Q: The target is a bacterial histidine kinase, or possibly one domain of it: MPAEAGIAAQRAGLQSLIDEEESRLEAPGFTGDNLLAEPHRPLTPETMRLLSGLLAELYANIAKHAAPHAWYAVTISFDRRHVIISASDVLKDEAVRHGLGSGLKRYRTVIESMSGTFDITDDSDNWNANITIPLSVTRR

The starting design is this 76-residue minibinder: MSILEKLLKILKRMMNNGINRKKFRIFLFISIFLFSTDSEIRKELEDLFRKFDENPDKLRKYIEELYRIIERFFER

The predicted pose of the binder on its target:
């Protein structure tokens, strides 16, 4: 099977998941956009599972603290050694209560344990996430 | 459709629907990380983000500057 067909299927799966999350957010009135780059090589099943779970959690957090009618955005891109995820929204006026939740804290622990980075910043206007997940190195 | 073309479509839609400083800041933030492998455009976006943070009242000026950055790199 060509490696490129596997990459295309993985990208389509991620895009479908993102589209479902955005559709769920449209009903309560949130609007947003996504930008999903194409991986340079097939991702491992473990990386796909981690990324899928992380994305669901990021969208859940946007639903909790984003201002109504505010724009949010989620991007996924790749360099040679990482998946790079960003997420950003406009915070609602009552401030972020517990904001980051136990779910995101759990993903931070997992990602950092595998030498990824997990940065969340809250300023007065925006919630921003910048996350990197290392790609598997060749073994065997 | 290229990532740059999608980014431009998003920006144009935001301009038509009423862009503000908070939305523009999000746009700059995601753009910086989206172009992680292209150091020229990333550096220009980081500089723009810093300038905008220092003078957010000049929203229209910095939107026009962003269009110029994108146009230069779109045509490469």
């Amino acid at each position: 099977m060509p490696a490129e067909a596997g990459i295309a299927a993985q990208r389509a799966g991620l895009q479908s998941l993102i589209d479902e999350e955005e559709s769920r957010l449209e009903a309560p009135g949130f609007t947003g956009d996504n930008l999903l780059a194409e991986p340079h090589r097939p991702l491992t099943p473990e990386t796909m599972r981690l990324l899928s779970g992380l994305l669901a959690e990021l969208y859940a957090n946007i639903a909790k603290h984003a201002a109504p009618h505010a724009w949010y955005a989620v991007t996924i891109s790749f360099d040679r050694r990482h998946v790079i995820i960003s997420a950003s929204d406009v915070l609602k006026d009552e401030a972020v209560r517990h904001g980051l939740g136990s779910g995101l804290k759990r993903y931070r622990t997992v990602i950092e344990s595998m030498s990824g980075t997990f940065d969340i910043t809250d300023d007065s206007d925006n919630w921003n996430a910048n996350i990197t997940i290392p790609l598997s190195v060749t073994r065997r | 459709m290229s990532i740059l073309e999608k980014l431009l479509k998003i920006l144009k839609r935001m301009m038509n629907n009423g862009i503000n400083r908070k939305k523009f800041r999000i746009f700059l933030f995601i753009s910086i990380f989206l172009f992680s492998t292209d150091s020229e455009i990333r550096k220009e976006l980081e500089d723009l983000f810093r300038k905008f943070d220092e003078n957010p009242d000049k929203l229209r000026k910095y939107i026009e500057e962003l269009y110029r950055i994108i146009e230069r790199f779109f045509e490469r």

How does it sit?

A: Every structure and outcome here is computed; none is measured. Two binder helices lie mainly against the target's strands. In the first, I10 touches target D33, L35 and W71, R13 forms a salt bridge with target D33, and K6 sits near the like-charged target R11. In the second, R21 and R25 pair with target D125 and D123, while I26, F27, F29, I30, F33 and L34 cover the strand surface.

Q: The first variant changes binder R to I at position 21 and R to A at 25. Is predicted binding increased, decreased or unchanged?

A: Greatly decreased. Neither uncharged replacement keeps a steady contact, the salt bridges to target D125 and D123 vanish, and the binder shifts. This acidic patch probably needs a positive partner.

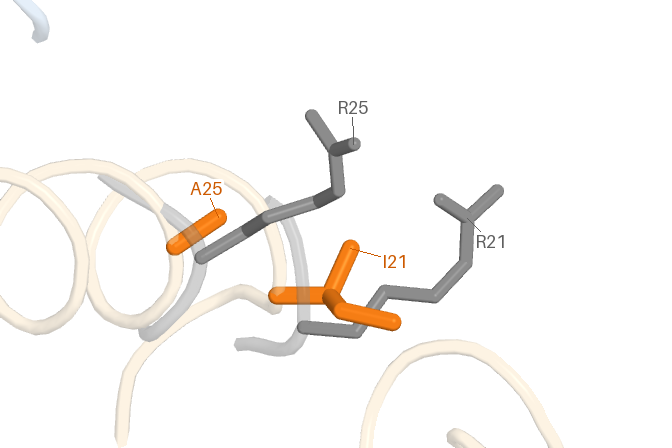
R21I and R25A, with the old binder overlaid on the new pose, old side chains gray and new ones orange; no target residue, otherwise blue, is near enough to draw. In every panel, a dashed line is a polar contact in that particular model; the description keeps to bonds found in a majority of the models.

Q: Is F to Q at 29 with F to A at 33 a better, worse or equivalent binder?

A: Worse, as modelled. F29 lay against target S88, N128 and A129, and F33 against target S86 and N130. Their replacements only graze the strands, so lost coverage is a plausible cause, at either position.

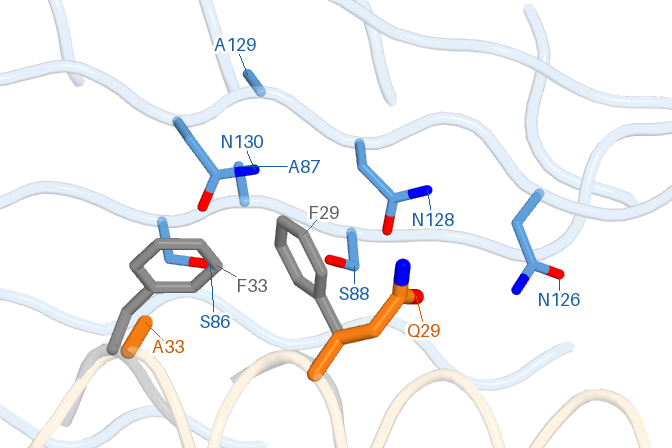
F29Q and F33A beside target S86, S88, N128 and N130.

Q: With K to E at 6, R to Y at 25 and I to L at 26, does it bind less well than the best design so far?

A: Yes, it is predicted to bind far less well. No reliable pose emerges. The edits reverse the charge near target R11, remove the partner of target D123 and reshape the side chain against target W71, but their effects cannot be separated.

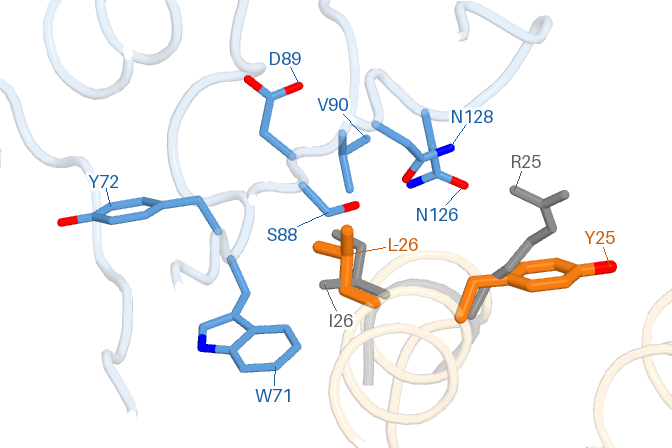
R25Y and I26L, overlaid on the earlier pose, near target W71, S88 and N126.

Q: Is F to E at 29 with F to W at 33 likely to gain or lose affinity?

A: Likely to lose a great deal. The binder moves: E29 has no lasting contact, and W33 leaves target S86 and N130 for A37 and H40. A charge may be hard to bury where F29 sat, and tryptophan may be too bulky.

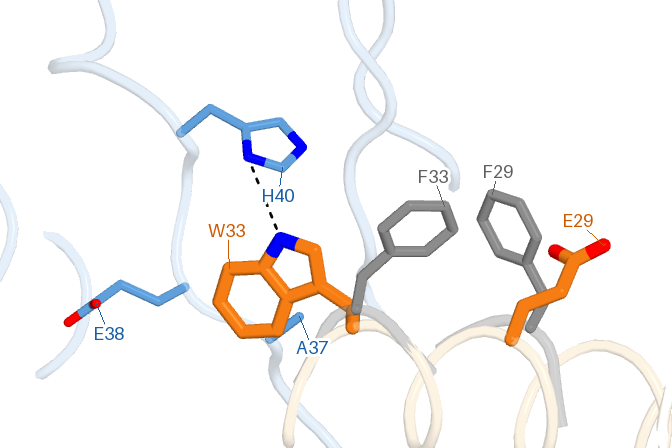
F29E and F33W near target A37, E38 and H40, with the old binder overlaid on the new pose.

Q: What do F to L at 27 and F to A at 33 do to binding?

A: Predicted binding is greatly increased, and both edits carry forward. L27 keeps the contact with target W71, while A33 only brushes the strands. Binder K6 leaves target R11 and hydrogen-bonds to the backbone of target N34, and binder I3 gains target L35 and L36. Smaller side chains may let the helices settle better, though neither edit can be credited alone.

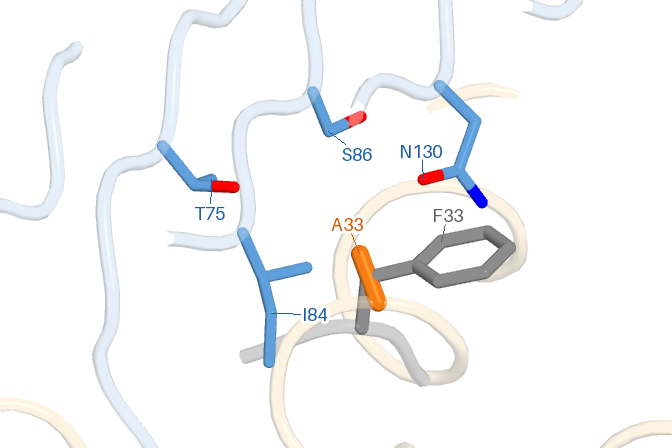
F33A beside target T75, I84, S86 and N130.

Q: How does I to Q at 30 with T to D at 37 compare?

A: About equivalent in the prediction, so neither is kept. I30 rested on target A73 and T75; Q30 hydrogen-bonds to the strand backbone and to target T75, S86 and S88. Those bonds may merely repay the cost of taking an amide out of water. Binder D37 touches target D79, as the threonine did.

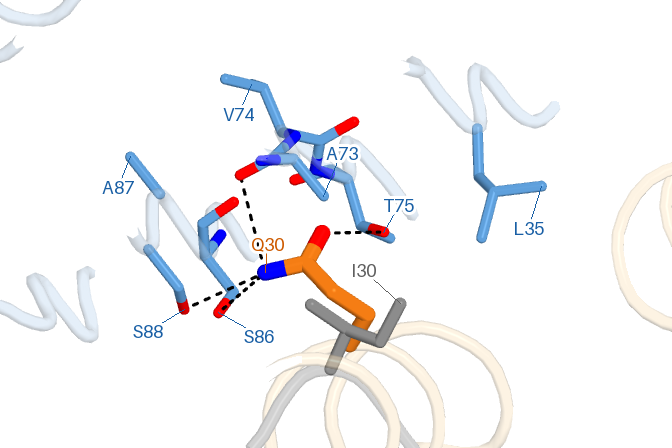
I30Q among target A73, V74, T75, S86 and S88.

Q: Does R to Y at 25 with L to Y at 27 bind less well?

A: Yes, far less well in the model. The binder adopts another pose. Y25 loses the arginine's links to target D123 and N126, and Y27 moves from target W71 to L35 and T75. Tyrosine cannot replace the salt bridge, which may be part of the reason.

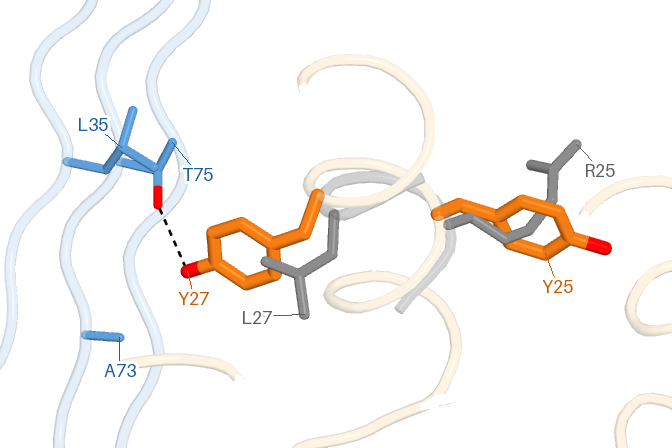
R25Y and L27Y near target L35, A73 and T75, with the old binder overlaid on the new pose.

Q: Should K to N at 23 with I to Q at 30 gain or lose affinity?

A: Likely neither; predicted affinity holds, and the edits are set aside. N23 touches target W71 as the lysine did, and Q30 again hydrogen-bonds to the strands. More hydrogen bonds need not mean a better design.

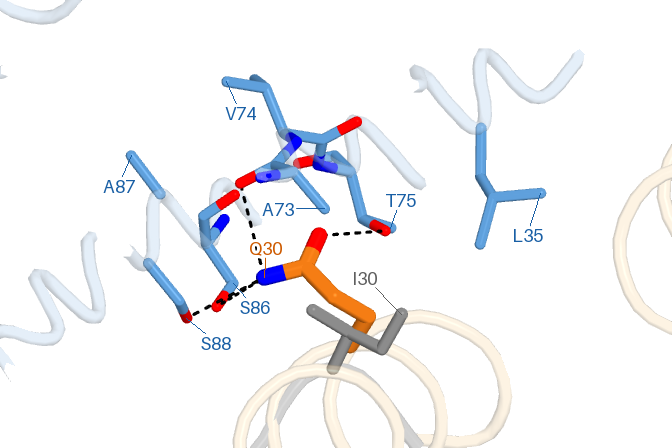
I30Q beside target A73, T75, S86 and S88.

Q: What is the effect of R to L at 13, I to Y at 26 and F to L at 29?

A: A large predicted decrease in binding. The model cannot place this variant with confidence. R13 paired with target D33, I26 fitted against target W71, S88 and D89, and F29 covered target N126 and N128. Lost charge, crowding or reduced coverage could each contribute.

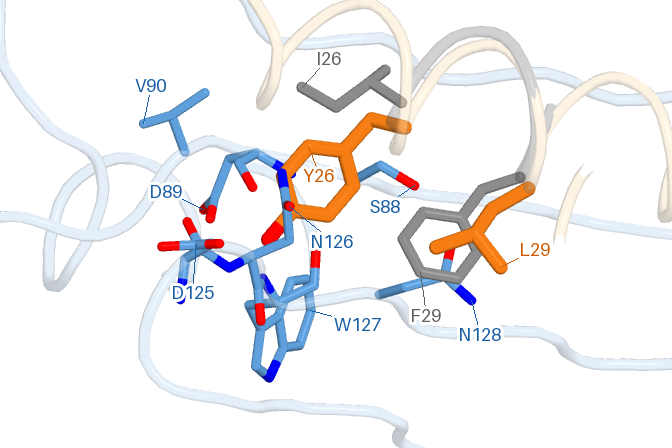
I26Y and F29L, overlaid on the earlier pose, near target S88, D89, N126 and N128.

Q: Better, worse or equivalent with L to K at 27 and L to V at 34?

A: Far worse, by prediction. The leucines touched target W71 and T75, respectively, and the new pose is uncertain. Lysine brings charge to a nonpolar contact, while valine is shorter and less suited to a helix; either might matter.

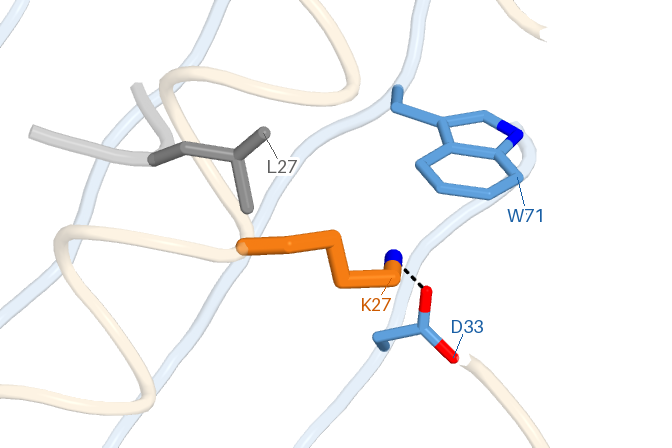
L27K near target D33 and W71.

Q: Does K to Q at 6, M to V at 14 and I to K at 26 make it bind less well?

A: Yes, the computed loss is large. K6 bonded to target N34, and M14 and I26 both touched target W71. With no dependable pose, it is only an inference that a shorter side chain and a charged one serve that ring poorly.

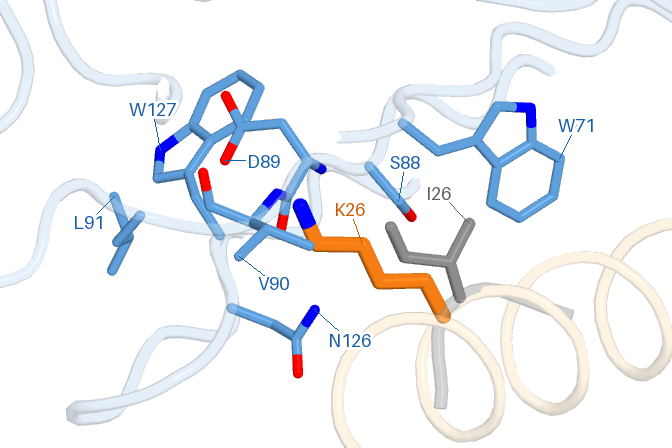
I26K, overlaid on the earlier pose, among target W71, S88, D89 and V90.

Q: Is affinity likely to rise or fall with K to Q at 6 and I to Y at 10?

A: Likely to fall. Q6 still touches target L35 but lacks the bond to the N34 backbone. Y10 hydrogen-bonds to target D33 and keeps W71, yet gives up L35. The new polar contacts apparently do not compensate.

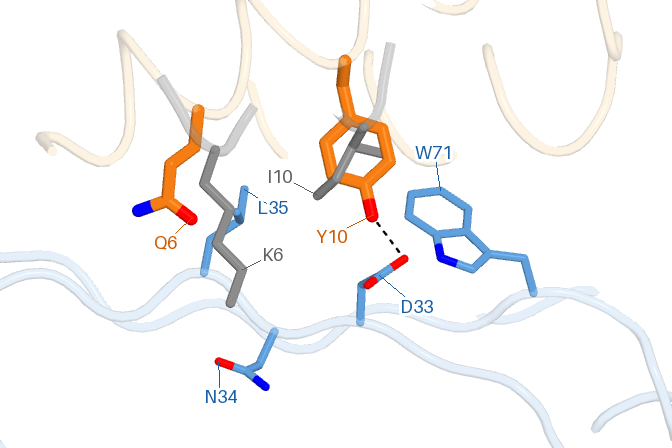
K6Q and I10Y beside target D33, N34, L35 and W71.

Q: How do L to F at 7 and S to M at 36 affect binding?

A: It is essentially unchanged in the model, so neither is retained. The larger side chains turn glancing contacts with target L35 and I84, respectively, into fuller ones. These sites may be too peripheral for extra bulk to help.

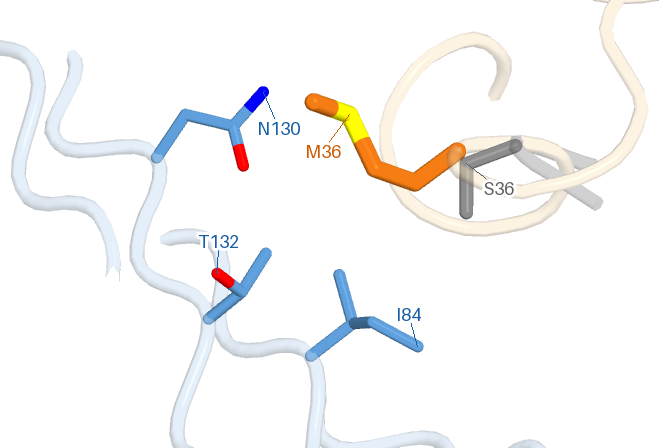
S36M near target I84, N130 and T132.

Q: How does K to M at 6, R to L at 25 and L to Y at 34 rate?

A: As a far worse predicted binder. No trustworthy pose is found. Methionine and leucine cannot make the side-chain bonds to target N34, D123 and N126, and tyrosine adds bulk where L34 met target T75. Any of these could be responsible.

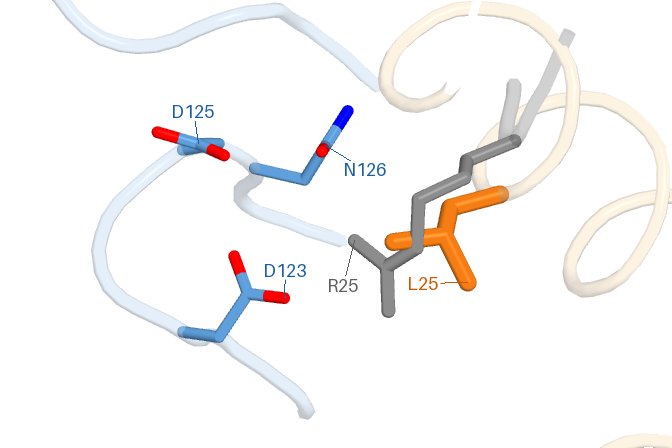
R25L near target D123, D125 and N126.

Q: With K to E at 6, L to I at 7 and I to L at 26, does it bind less well?

A: Yes, much less well, as computed. E6 loses the bond to target N34, and I7 loses a faint contact with target L35. L26 keeps the isoleucine's partners and adds target Y72, but binder L27 comes off target W71 and binder I10 off target L35. Even small changes of shape may disturb neighboring contacts, though the charge reversal could also be responsible.

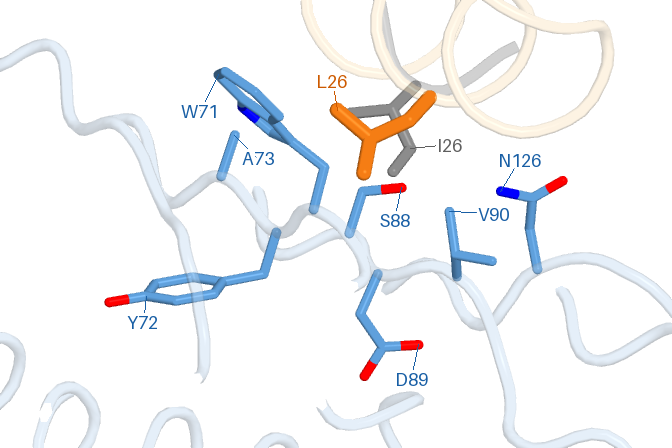
I26L among target W71, Y72, S88 and D89.

Q: Would R to Q at 25, F to Q at 29 and L to N at 34 gain or lose affinity?

A: A large loss is expected. The binder shifts, and none of the three amides holds on to the old partners, which include target D123, N128 and T75. Polar side chains do not automatically suit a polar surface.

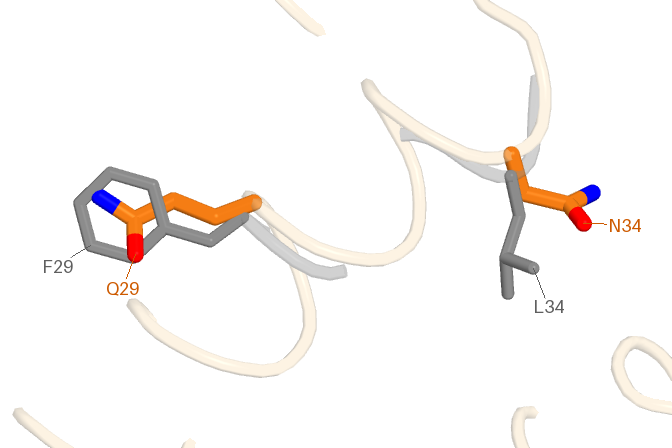
R25Q, F29Q and L34N make up this variant; F29Q and L34N are shown with the old binder overlaid on the new pose and no target residue near enough to draw.

Q: What happens to binding with M to F at 14, K to P at 22 and K to N at 23?

A: Predicted binding increases, and all three carry forward. F14 and N23 stay against target W71. P22 gives up a salt bridge with target D93 but keeps V90, D125 and the backbone bond to N126. Binder R25 switches from target D123 to D125, and binder F29 spreads onto target S86 and S88. An aromatic partner for W71 may help, as may a proline stiffening the start of the helix, but neither is tested alone.

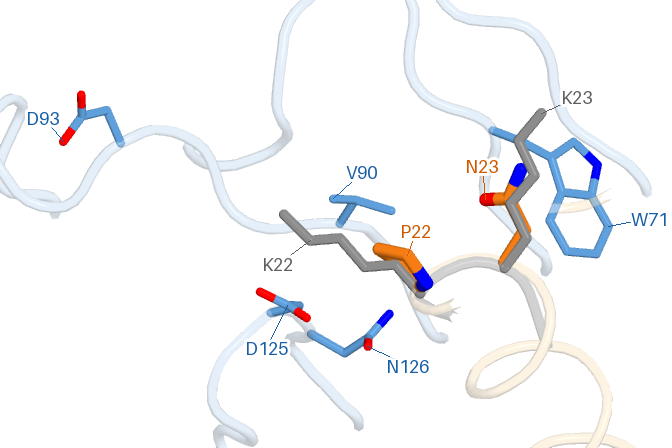
K22P and K23N near target W71, V90, D93, D125 and N126.

Q: Is R to N at 25 with S to A at 36 better, worse or equivalent?

A: Far worse in the prediction. N25 loses the salt bridge to target D125 and the contact with N126, while A36 loses only a faint touch on target I84. That makes the missing arginine the likelier cause.

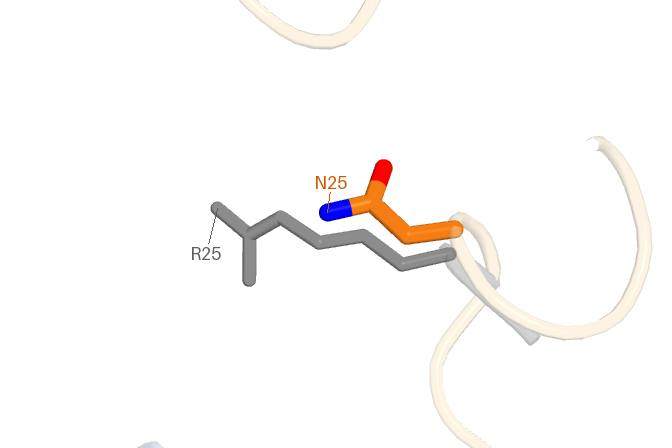
R25N, with the old binder overlaid on the new pose and no target residue close enough to draw.

Q: Does F to Q at 29, I to Q at 30 and T to D at 37 bind less well?

A: Yes, it is predicted to bind less well. The pose changes: Q29 loses the ring's broad contact with the strands, Q30 bonds to target T75 and I84, and D37 leaves target D79. The latter two edits were neutral together on an earlier design, which points toward the loss of F29.

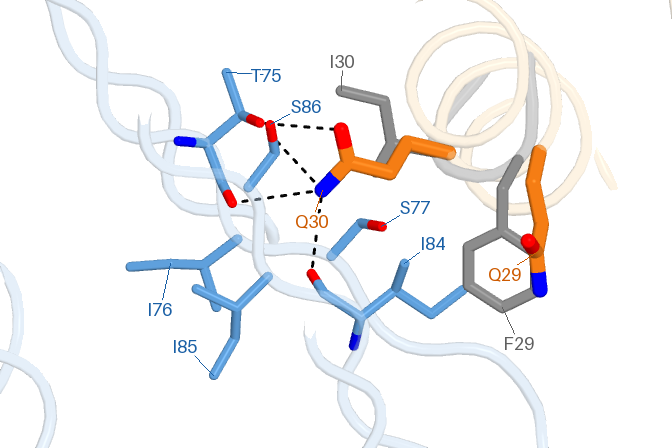
F29Q and I30Q near target T75, S77, I84 and S86, with the old binder overlaid on the new pose.

Q: Which design is best overall?

A: The one carrying M14F, K22P, K23N, F27L and F33A. It has a confidently modelled interface and is predicted to bind far better than the start: MSILEKLLKILKRFMNNGINRPNFRILLFISIALFSTDSEIRKELEDLFRKFDENPDKLRKYIEELYRIIERFFER

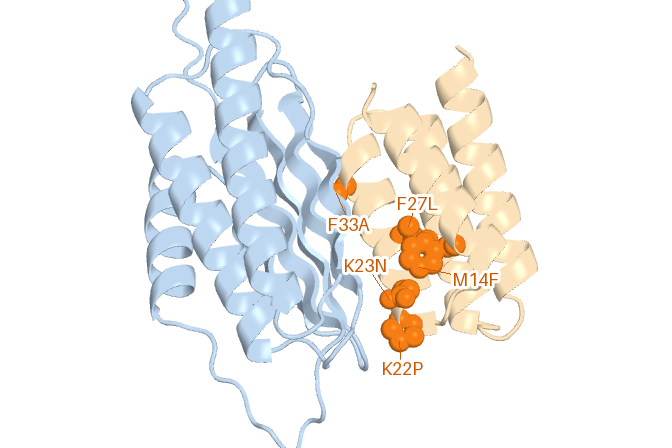
The final complex, with the target pale blue, the binder pale orange and the side chains that differ from the start as orange spheres.

Q: What does this target want from a binder?

A: The predictions favor mostly nonpolar side chains around target W71 and L35, supplied by binder I10, F14, I26 and L27, with an aromatic F29 across target S88 and N128 and a leucine at 34 against target T75. Around these, they favor positive side chains: R25 toward target D123 or D125, R13 toward target D33, and K6 bonding to target N34.

A small alanine at binder position 33 and a proline at 22 fit well, position 30 takes isoleucine or glutamine, and extra bulk at 7 and 36 brings no clear gain. The predictions argue against removing the charge at 25, reshaping 26, or putting a polar side chain at 29. Every variant altering those positions fares worse, though always alongside other edits, so each individual role remains an inference.